# Mutating an antibody Fv against kynurenine formamidase

The target is a bacterial kynurenine formamidase: MKVIDLSHAIEKGMPIFPGDPEPSIESAFTHEQDSFHVNRLLLGSHTGTHIDAPYHIDPLGDPIDTIPIHRFVGMGVKVVLTQLKAETPITPVMLAPSLQEAVPGDFLIIHTGWDHYFHHHDHYQRHPYLTPEAAQMVVEKQMSLIAIDALNVDPTRKEIYPAHEILMKNNCLIVENLCRLDQIKETRGLYAFLPLKLKGADGSPVRGIYLQL

The starting heavy and light chains, each numbered sequentially, are: VH: DVQLQESGPSLVKPSQTLSLTCSVTGDTRRIQSVSWIRKFPGNRLEYMGYVKQNGKTLYNPSLKSRISITRDTSKNQYYLDLNSVTTEDTATYYCANWELDYWGQGTLVTVSA VL: DIVLTQSPATLSVTPGNSVSLSCRASQSIESYLHWYQQKSHESPRLLIKYASIRESGIPSRFSGSGSGTDFTLSINSVETEDFGMYFCQQGETKLRTFGGGTKLEIK

Folding the sequences together gives this model.
């Protein structure tokens, strides 16, 4: 069994969505003082590689802890869009070939290569993003989850969120801030994006993985 | 479902303040922001501004010194105040949600001496 | 401000014929354009969102197309209940703007 880690490390100073809580990981007990180590974590629910729950956008949407566990593990179809320039809209035409091969309930995995800019704050915010029509197509093809190796499925600098709105209101989960999608060669395969079971929360950091059995 | 309904005076004298209420009923949790839009005689629509449940606002610059949009979340009511009105403020006033897919029925306000 | 110019101002049509209504933006709004219908004594009704996505419950004879600055609302085989005002509205910015409208009337 081969496992590829699709997650960024969580650390102080990492990129965050503008205005989100800054993460911190600080010692609460140390080996030197206490003979063991324990950290205190301060994280946003959307820190690093993370999954959105419908509650994030929809005040009537499900919080992360109530979503059935099987929604976080599934077969995904990867679409490769690594040649897109900054702030290029991802259109239905770009997704159509991969979605024709998808099965209802699949994950759609969007490989933009923008994780290359993760530690370059200005460039990372200028990622490719879904058009509203592309998000609608994802819903119409009955994808259960969409995942991207960029900060946001919507245009971060415009501060509007039509893709989140369309996806979340139609029961399609969203995973953002993936990395290392270039290490996956298969078009279709097994993915897992397991959140912490945070009661009432609008999302959670995940340890995203690809499994080759 | 959710319903929006405008209420207030149908006649206001020039130089007075036009005050309207938008009442939200039904599934009120679907409304996180209320917008005000008006339609002038001659069918021109103008977006006036919005208020979010947290009290943040945006106002059309053409109205900036005259307009105030507020809310009372405990009553599910949203308020439009337009100061120093003239006959050019005669219009049908609508409230709507953020996405502009739920609209009130509209209320005609005439500004005349 | 983003200005939306609708043409024609008035469009006379015999029921059963097809029509196209134009909306042009003063700068690119990508696909963040919405179409509304307003009949006499009624509130605006959302028909098409994001240039081409038909709102739930809207008949299939209504369709939208375009991106950037040039947008079209098409009504295939106009029915008598379709007469009234049609407005485009941009949502690319938080300060929304509307077009001047097209009146669709019986010929």
């Amino acid at each position: 069994m081969k496992v590829i880690d699709l997650s960024h490390a969580i650390e102080k100073g990492m990129p965050i969505f503008p205005g989100d809580p800054e993460p911190s990981i600080e010692s609460a007990f140390t080996h030197e003082q206490d003979s063991f180590h324990v950290n205190r974590l301060l994280l946003g629910s959307h820190t690093g590689t993370h999954i959105d729950a419908p509650y994030h956008i929809d005040p009537l949407g499900d919080p992360i802890d109530t979503i059935p566990i099987h929604r976080f593990v599934g077969m995904g179809v990867k679409v490769v869009l690594t040649q897109l320039k900054a702030e290029t809209p991802i259109t239905p035409v770009m997704l159509a070939p991969s979605l024709q091969e998808a099965v209802p309930g699949d994950f759609l995995i969007i490989h933009t290569g923008w994780d290359h800019y993760f530690h370059h704050h200005d460039h990372y915010q200028r990622h490719p993003y879904l058009t509203p029509e592309a998000a609608q197509m994802v819903v119409e093809k009955q994808m259960s989850l969409i995942a991207i190796d960029a900060l946001n499925v919507d245009p971060t600098r415009k501060e509007i969120y039509p893709a989140h709105e369309i996806l979340m209101k139609n029961n399609c989960l969203i995973v953002e801030n993936l990395c290392r999608l270039d290490q996956i060669k298969e078009t279709r395969g097994l993915y897992a994006f397991l959140p912490l079971k945070l009661k009432g929360a609008d999302g959670s950091p995940v340890r995203g993985i690809y499994l080759q059995l | 479902d959710v319903q929006l309904q405008e209420s207030g005076p149908s006649l206001v004298k020039p130089s007075q303040t036009l005050s309207l209420t938008c009442s939200v009923t039904g599934d009120t949790r679907r409304i996180q922001s209320v917008s005000w839009i008006r339609k002038f005689p001659g069918n021109r629509l103008e977006y006036m501004g919005y208020v979010k449940q947290n009290g943040k606002t945006l106002y059309n610059p053409s109205l900036k010194s005259r307009i105030s949009i507020t809310r009372d979340t405990s009553k599910n009511q949203y308020y439009l105040d337009l100061n120093s009105v003239t006959t050019e403020d005669t219009a049908t006033y609508y409230c709507a949600n953020w996405e502009l897919d739920y609209w009130g029925q509209g209320t005609l306000v005439t500004v005349s001496a | 401000d983003i200005v939306l110019t609708q043409s024609p101002a008035t469009l006379s049509v015999t029921p059963g014929n097809s029509v196209s209504l134009s909306c042009r933006a003063s700068q690119s709004i990508e696909s963040y354009l919405h179409w509304y219908q307003q009949k006499s004594h009624e509130s605006p009704r959302l028909l098409i969102k994001y240039a081409s996505i038909r709102e739930s419950g809207i008949p299939s004879r209504f369709s939208g197309s375009g991106s950037g600055t040039d947008f079209t609302l098409s009504i295939n085989s106009v029915e008598t209940e379709d007469f009234g005002m049609y407005f485009c509205q941009q949502g690319e910015t938080k300060l929304r703007t509307f077009g001047g409208g097209t009146k669709l009337e019986i010929k």

Every structure and binding outcome here is computed, and none has been measured.

## Light tyrosine 50 to leucine and serine 52 to lysine

Putting leucine and lysine at these CDR-L2 positions appears detrimental to predicted binding. The mutant gives up an aromatic ring and adds a positive charge, but neither it nor the starting design docks reliably, so contacts cannot explain the loss. The starting design remains the baseline, the best design so far.

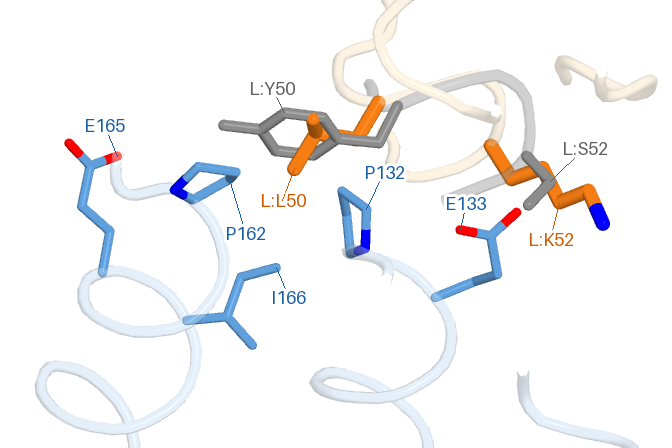
Light Leu50 and Lys52 near target Pro132, Glu133 and Pro162, with old side chains gray, new ones orange and target residues blue. Each close-up shows one of several predicted models, with close polar atoms joined by dashes; a bond that most other predictions lack is treated as absent in the text.

## Heavy glutamate 99 to histidine and light serine 31 to alanine

The variant with heavy His99 and light Ala31 is predicted to lose affinity. CDR-H3 loses a negative charge and CDR-L1 a hydroxyl, with the docking still uncertain. Neither mutation is kept.

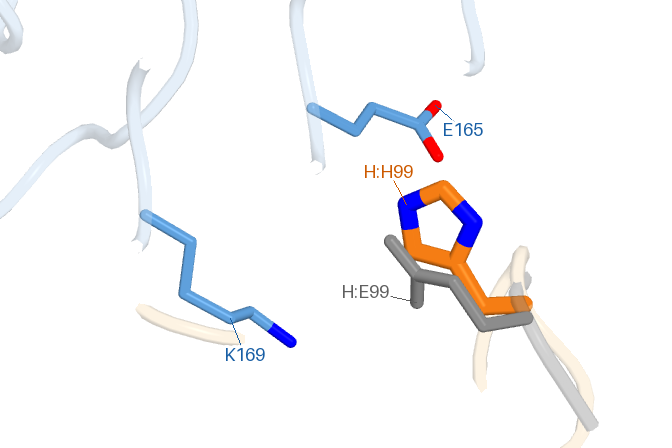
Heavy glutamate 99 to histidine, beside target Glu165 and Lys169.

## Light serine 31 to lysine and lysine 94 to leucine

It would seem that light Lys31 with Leu94 leaves predicted affinity lower. The pair in effect moves a positive charge from CDR-L3 to CDR-L1. No dependable pose shows which half matters, and the baseline stands.

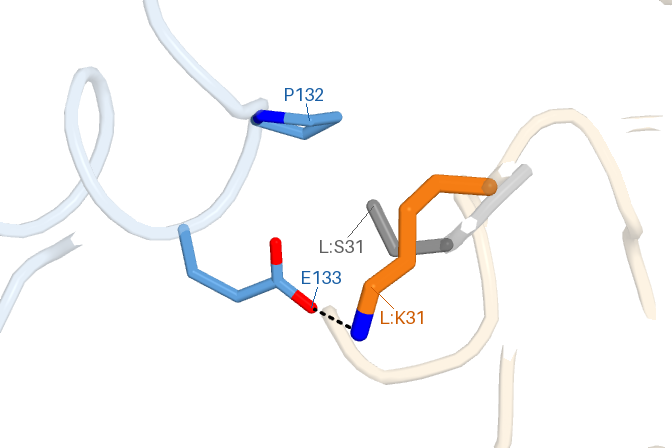
Light serine 31 to lysine, beside target Pro132 and Glu133.

## Heavy glutamate 99 to tyrosine and light glutamate 92 to aspartate

Heavy Tyr99 with light Asp92 appears roughly inconsequential for predicted binding. One mutation puts a ring in CDR-H3, and the other shortens an acid in CDR-L3. The placement stays unresolved, and the pair is not adopted.

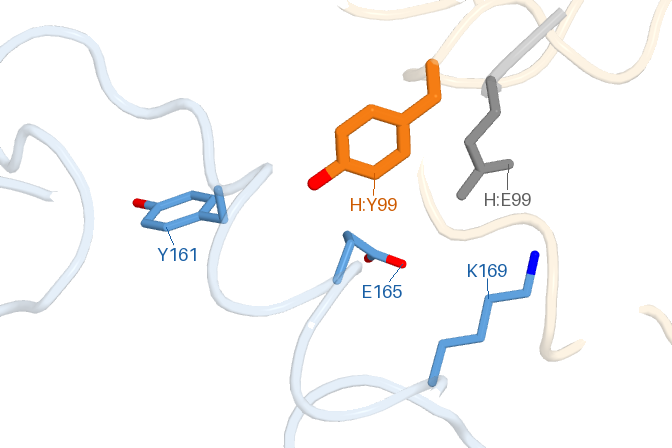
Heavy glutamate 99 to tyrosine, among target Tyr161, Glu165 and Lys169.

## Heavy aspartate 27 to serine and light serine 31 to alanine

The mutant carrying heavy Ser27 and light Ala31 loses affinity in the prediction and is set aside. It strips a charge from CDR-H1 and again has no trustworthy pose. Each mutant that replaces light Ser31 has fared worse so far, though always with a second mutation.

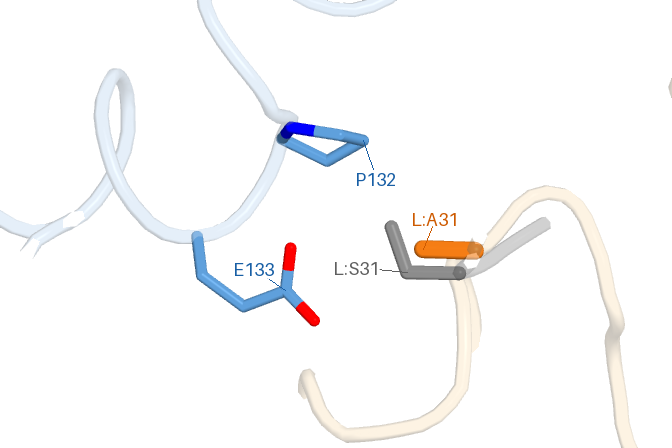
Light serine 31 to alanine, beside target Pro132 and Glu133.

## Heavy arginine 30 to tyrosine and light tyrosine 50 to phenylalanine

Heavy Tyr30 with light Phe50 would seem to lower predicted affinity. CDR-H1 trades a charge for a ring, while CDR-L2 loses only a hydroxyl. With no settled interface to inspect, the cause is open, and the baseline is unchanged.

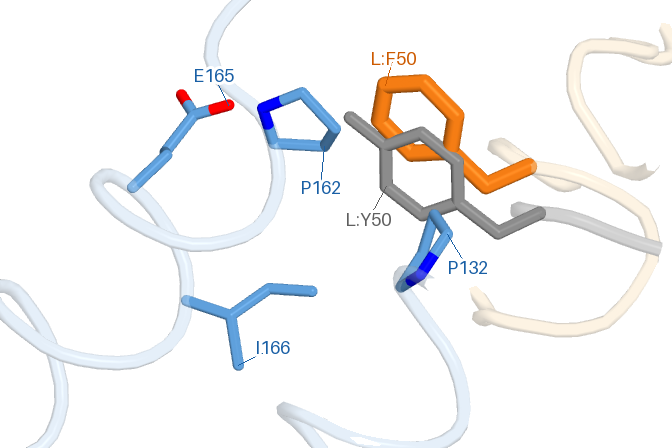
Light tyrosine 50 to phenylalanine, near target Pro132, Pro162 and Glu165.

## Heavy glutamine 32 to serine and light lysine 94 to arginine

Heavy Ser32 with light Arg94 appears detrimental to modelled binding. The first shortens a polar side chain in CDR-H1, and the second keeps the positive charge in CDR-L3. Docking is too uncertain to suggest a reason, and both are dropped.

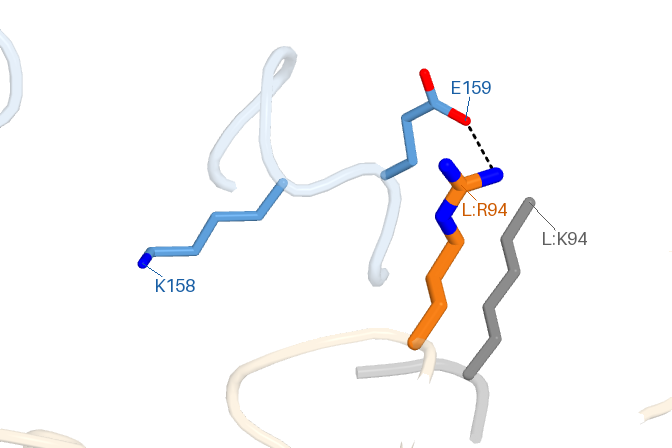
Light lysine 94 to arginine, beside target Lys158 and Glu159.

## Light tyrosine 50 to phenylalanine and isoleucine 53 to valine

The light Phe50 and Val53 variant is expected to lose affinity. Each mutation trims CDR-L2 a little, and no reliable pose emerges. The starting design stays the baseline.

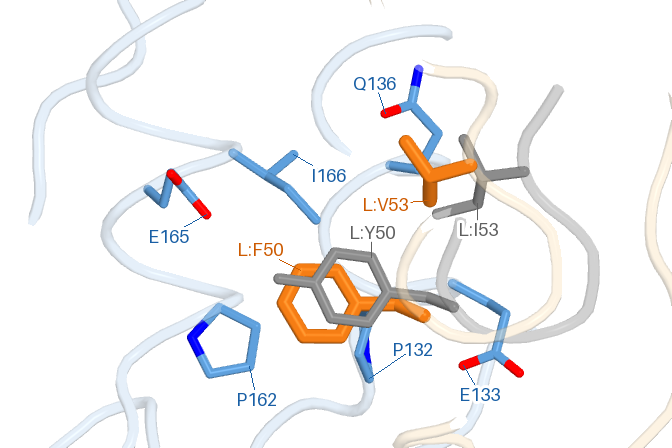
Light Phe50 and Val53, near target Pro132, Gln136, Pro162 and Ile166.

## Heavy tryptophan 98 to phenylalanine and light glycine 91 to leucine

It would seem that heavy Phe98 with light Leu91 leaves predicted affinity far higher. The Fv now docks in a well-defined way. Phe98, in CDR-H3, rests against target Glu159 and Ile160, while Leu91, in CDR-L3, just grazes Ile160.

The smaller ring may fit this target loop better than tryptophan does, and leucine may add nonpolar surface or stiffen its own loop. Since they arrive together, neither can take the credit. This mutant becomes the baseline.

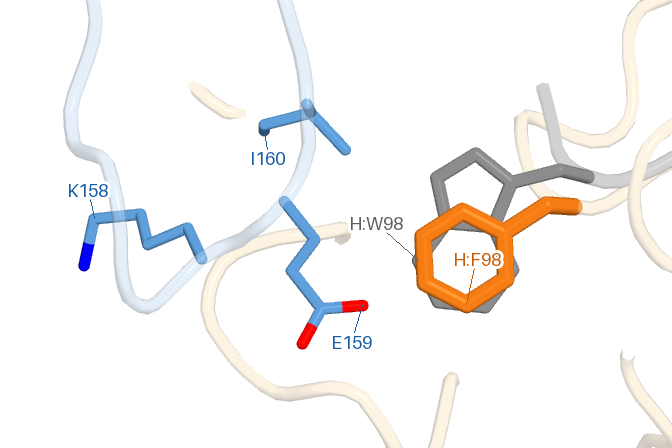
Heavy tryptophan 98 to phenylalanine beside target Lys158, Glu159 and Ile160, with the old binder laid onto the new pose.

## Light lysine 49 to tryptophan and lysine 94 to glutamine

Light Trp49 with Gln94 appears strongly detrimental to predicted binding. In the baseline, the framework residue Lys49 forms a salt bridge with target Glu165, despite lying near the like-charged target Lys169. Light Lys94 lies against target Glu159 and forms a salt bridge with it.

Neutral side chains cannot replace these charge pairings, which plausibly explains why the pose becomes unreliable. Both lysines stay.

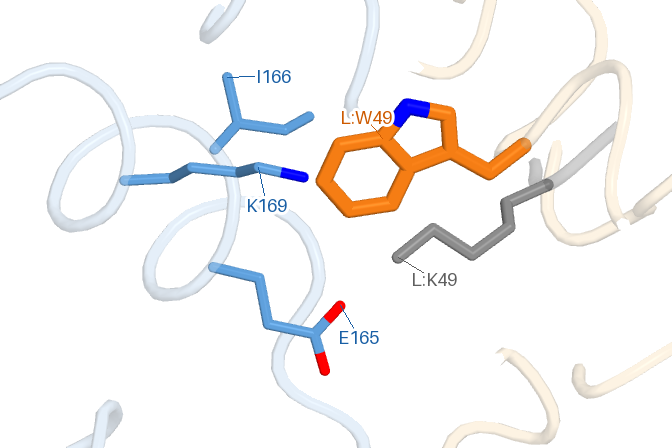
Light lysine 49 to tryptophan, near target Glu165, Ile166 and Lys169.

## Light lysine 49 to tyrosine and glutamate 92 to threonine

The light Tyr49 and Thr92 variant is predicted to lose much of its affinity. Light Lys49 again gives up its charge pairing with target Glu165, and this time light Glu92 gives up its salt bridge to target Lys158. The mutant no longer docks convincingly, suggesting that complementary charges help position the Fv. The baseline holds.

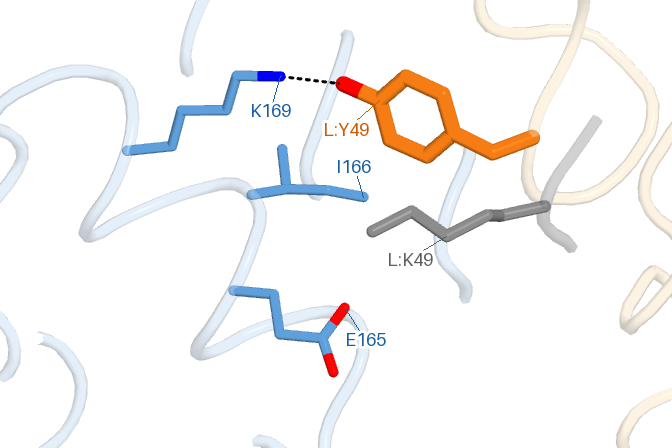
Light lysine 49 to tyrosine, near target Glu165, Ile166 and Lys169.

## Light glutamate 30 to tyrosine and lysine 49 to glutamate

Light Tyr30 with Glu49 would seem to leave predicted affinity far lower. In CDR-L1, Tyr30 keeps the contact with target Pro89 but loses the hydrogen bond that glutamate makes to target Tyr129. Glu49 puts a negative charge near target Glu165, turning attraction into likely repulsion. Heavy Arg30 also loses contact with target Pro59.

The mutant is discarded. Every replacement of light Lys49 accompanies a large loss, pointing to a need for positive charge there, although none is tested alone.

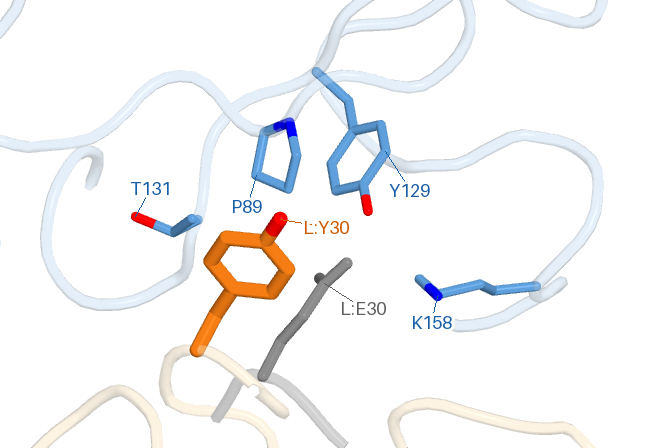
Light glutamate 30 to tyrosine, among target Pro89, Tyr129 and Lys158.

## Heavy leucine 58 to glycine and light tyrosine 50 to tryptophan

Heavy Gly58 with light Trp50 appears beneficial to predicted binding. Heavy position 58, in CDR-H2, makes no lasting target contact with either residue. Light Trp50 lies against target Pro132 and Pro162, as tyrosine does. Prolines stack well on aromatic rings, so the broader ring may cover them better, though the glycine could contribute indirectly.

Elsewhere, heavy Arg29 reaches target Pro59, and salt bridges form from heavy Lys56 to target Glu159 and from light Glu30 to target Lys158. Heavy Phe98 loses its contacts with target Glu159 and Ile160. This mutant is the new baseline.

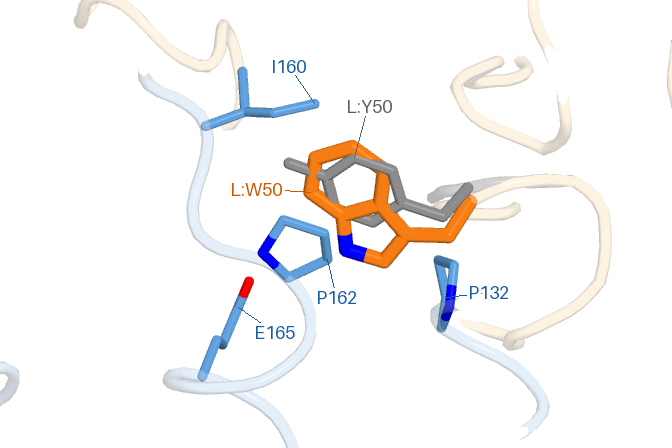
Light tyrosine 50 to tryptophan, among target Pro132, Ile160, Pro162 and Glu165.

## Heavy glutamate 99 to aspartate and light isoleucine 53 to alanine

The heavy Asp99 and light Ala53 variant loses affinity in the prediction. Heavy Glu99 has no persistent target contact, whereas Asp99 sits near the like-charged target Glu165. Light Ile53 leans on target Ile166, a hydrophobic contact that the shorter alanine does not keep. Either change could explain the loss.

Light Leu91 gains contact with target Ile160, while heavy Arg29 leaves target Pro59. Neither mutation is carried forward.

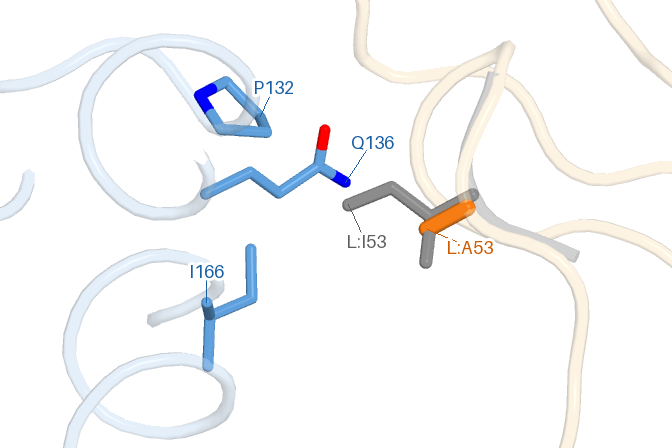
Light isoleucine 53 to alanine, near target Pro132, Gln136 and Ile166.

## Heavy arginine 29 to glycine and glutamate 99 to threonine

It would seem that heavy Gly29 with Thr99 leaves predicted affinity higher. Their own contacts do not explain this: Gly29, in CDR-H1, gives up arginine's contact with target Pro59, and Thr99 has no stable partner.

The gains lie in the light chain, where Glu30 settles against target Pro89, Ile53 against target Gln136, and Leu91 against target Ile160. Heavy Lys56 loses its salt bridge to target Glu159. The Fv may be seating itself a little differently, and this mutant becomes the baseline.

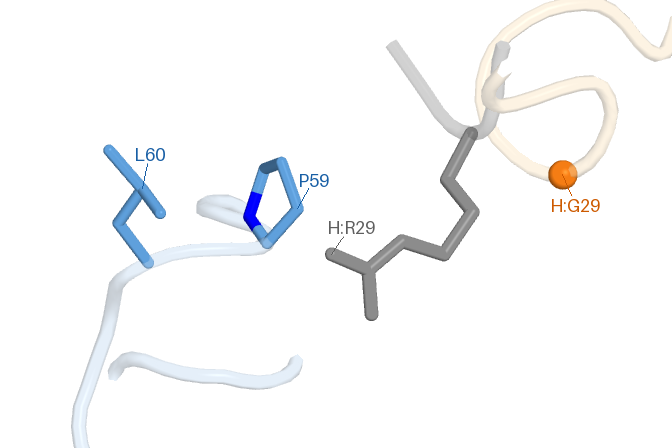
Heavy arginine 29 to glycine, beside target Pro59 and Leu60.

## Light glutamate 30 to isoleucine and serine 31 to isoleucine

Isoleucine at both light 30 and 31 appears highly detrimental to predicted binding. In the baseline, Glu30 touches target Pro89, hydrogen bonds to target Tyr129 and forms a salt bridge with target Lys158. Ser31 touches target Pro132 and hydrogen bonds to target Glu133.

Isoleucine side chains can make none of these polar bonds, which probably explains why the docking becomes uncertain. The baseline is retained.

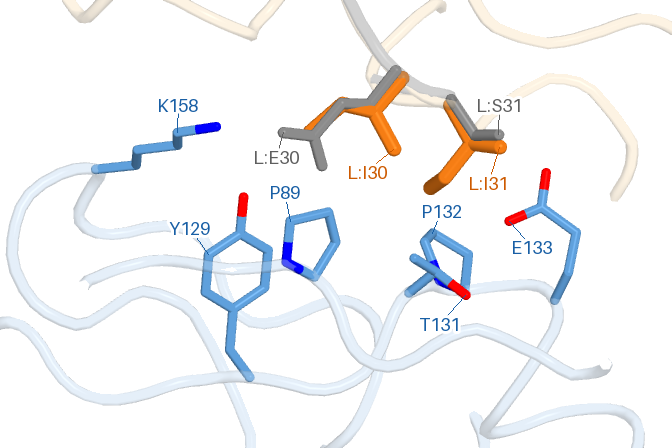
Light Ile30 and Ile31 near target Tyr129, Glu133 and Lys158, with the mutant laid onto the baseline's pose.

## The resulting design and the target's preferences

The best design carries heavy Gly29, Gly58, Phe98 and Thr99 with light Trp50 and Leu91. It has a confidently modelled interface and is predicted to bind far better than the starting design.

Its sequence is: VH: DVQLQESGPSLVKPSQTLSLTCSVTGDTGRIQSVSWIRKFPGNRLEYMGYVKQNGKTGYNPSLKSRISITRDTSKNQYYLDLNSVTTEDTATYYCANFTLDYWGQGTLVTVSA VL: DIVLTQSPATLSVTPGNSVSLSCRASQSIESYLHWYQQKSHESPRLLIKWASIRESGIPSRFSGSGSGTDFTLSINSVETEDFGMYFCQQLETKLRTFGGGTKLEIK

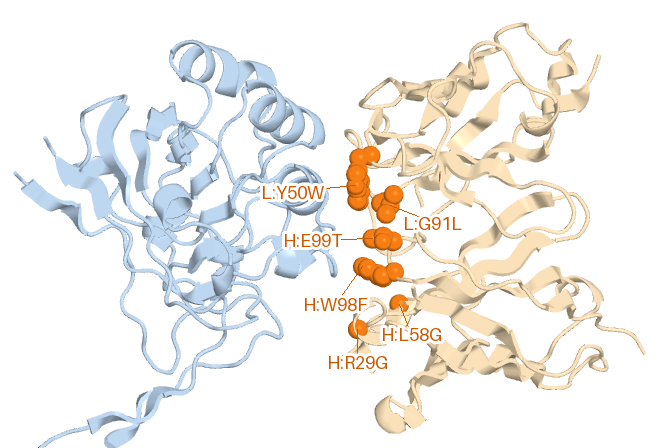
The whole final complex, with the target pale blue, the binder pale orange and side chains that differ from the start as orange spheres.

The predictions favor an interface carried mostly by the light chain, with aromatic and hydrophobic side chains over target Pro132, Ile160 and Pro162. Light Tyr32 and Trp50 cover this patch, and Trp50 also hydrogen bonds to target Glu165. Light Leu91 meets target Ile160, while light Ile53 reaches the helical target residues Gln136 and Ile166. Heavy Phe98 again rests on target Glu159, and heavy Arg30 on target Pro59.

Around this patch, the predictions favor matched charges: light Lys49 for target Glu165, light Lys94 and heavy Lys52 for target Glu159, and light Glu30 and Glu92 for target Lys158. They also favor hydrogen bonds from light Glu30 to target Tyr129 and from a small polar residue at light 31 to target Glu133.

Although all the evidence comes from paired mutations, it argues against replacing these polar partners with nonpolar or uncharged side chains, shrinking light 50 or 53, or adding acids near target Glu165, where heavy Asp101 already sits.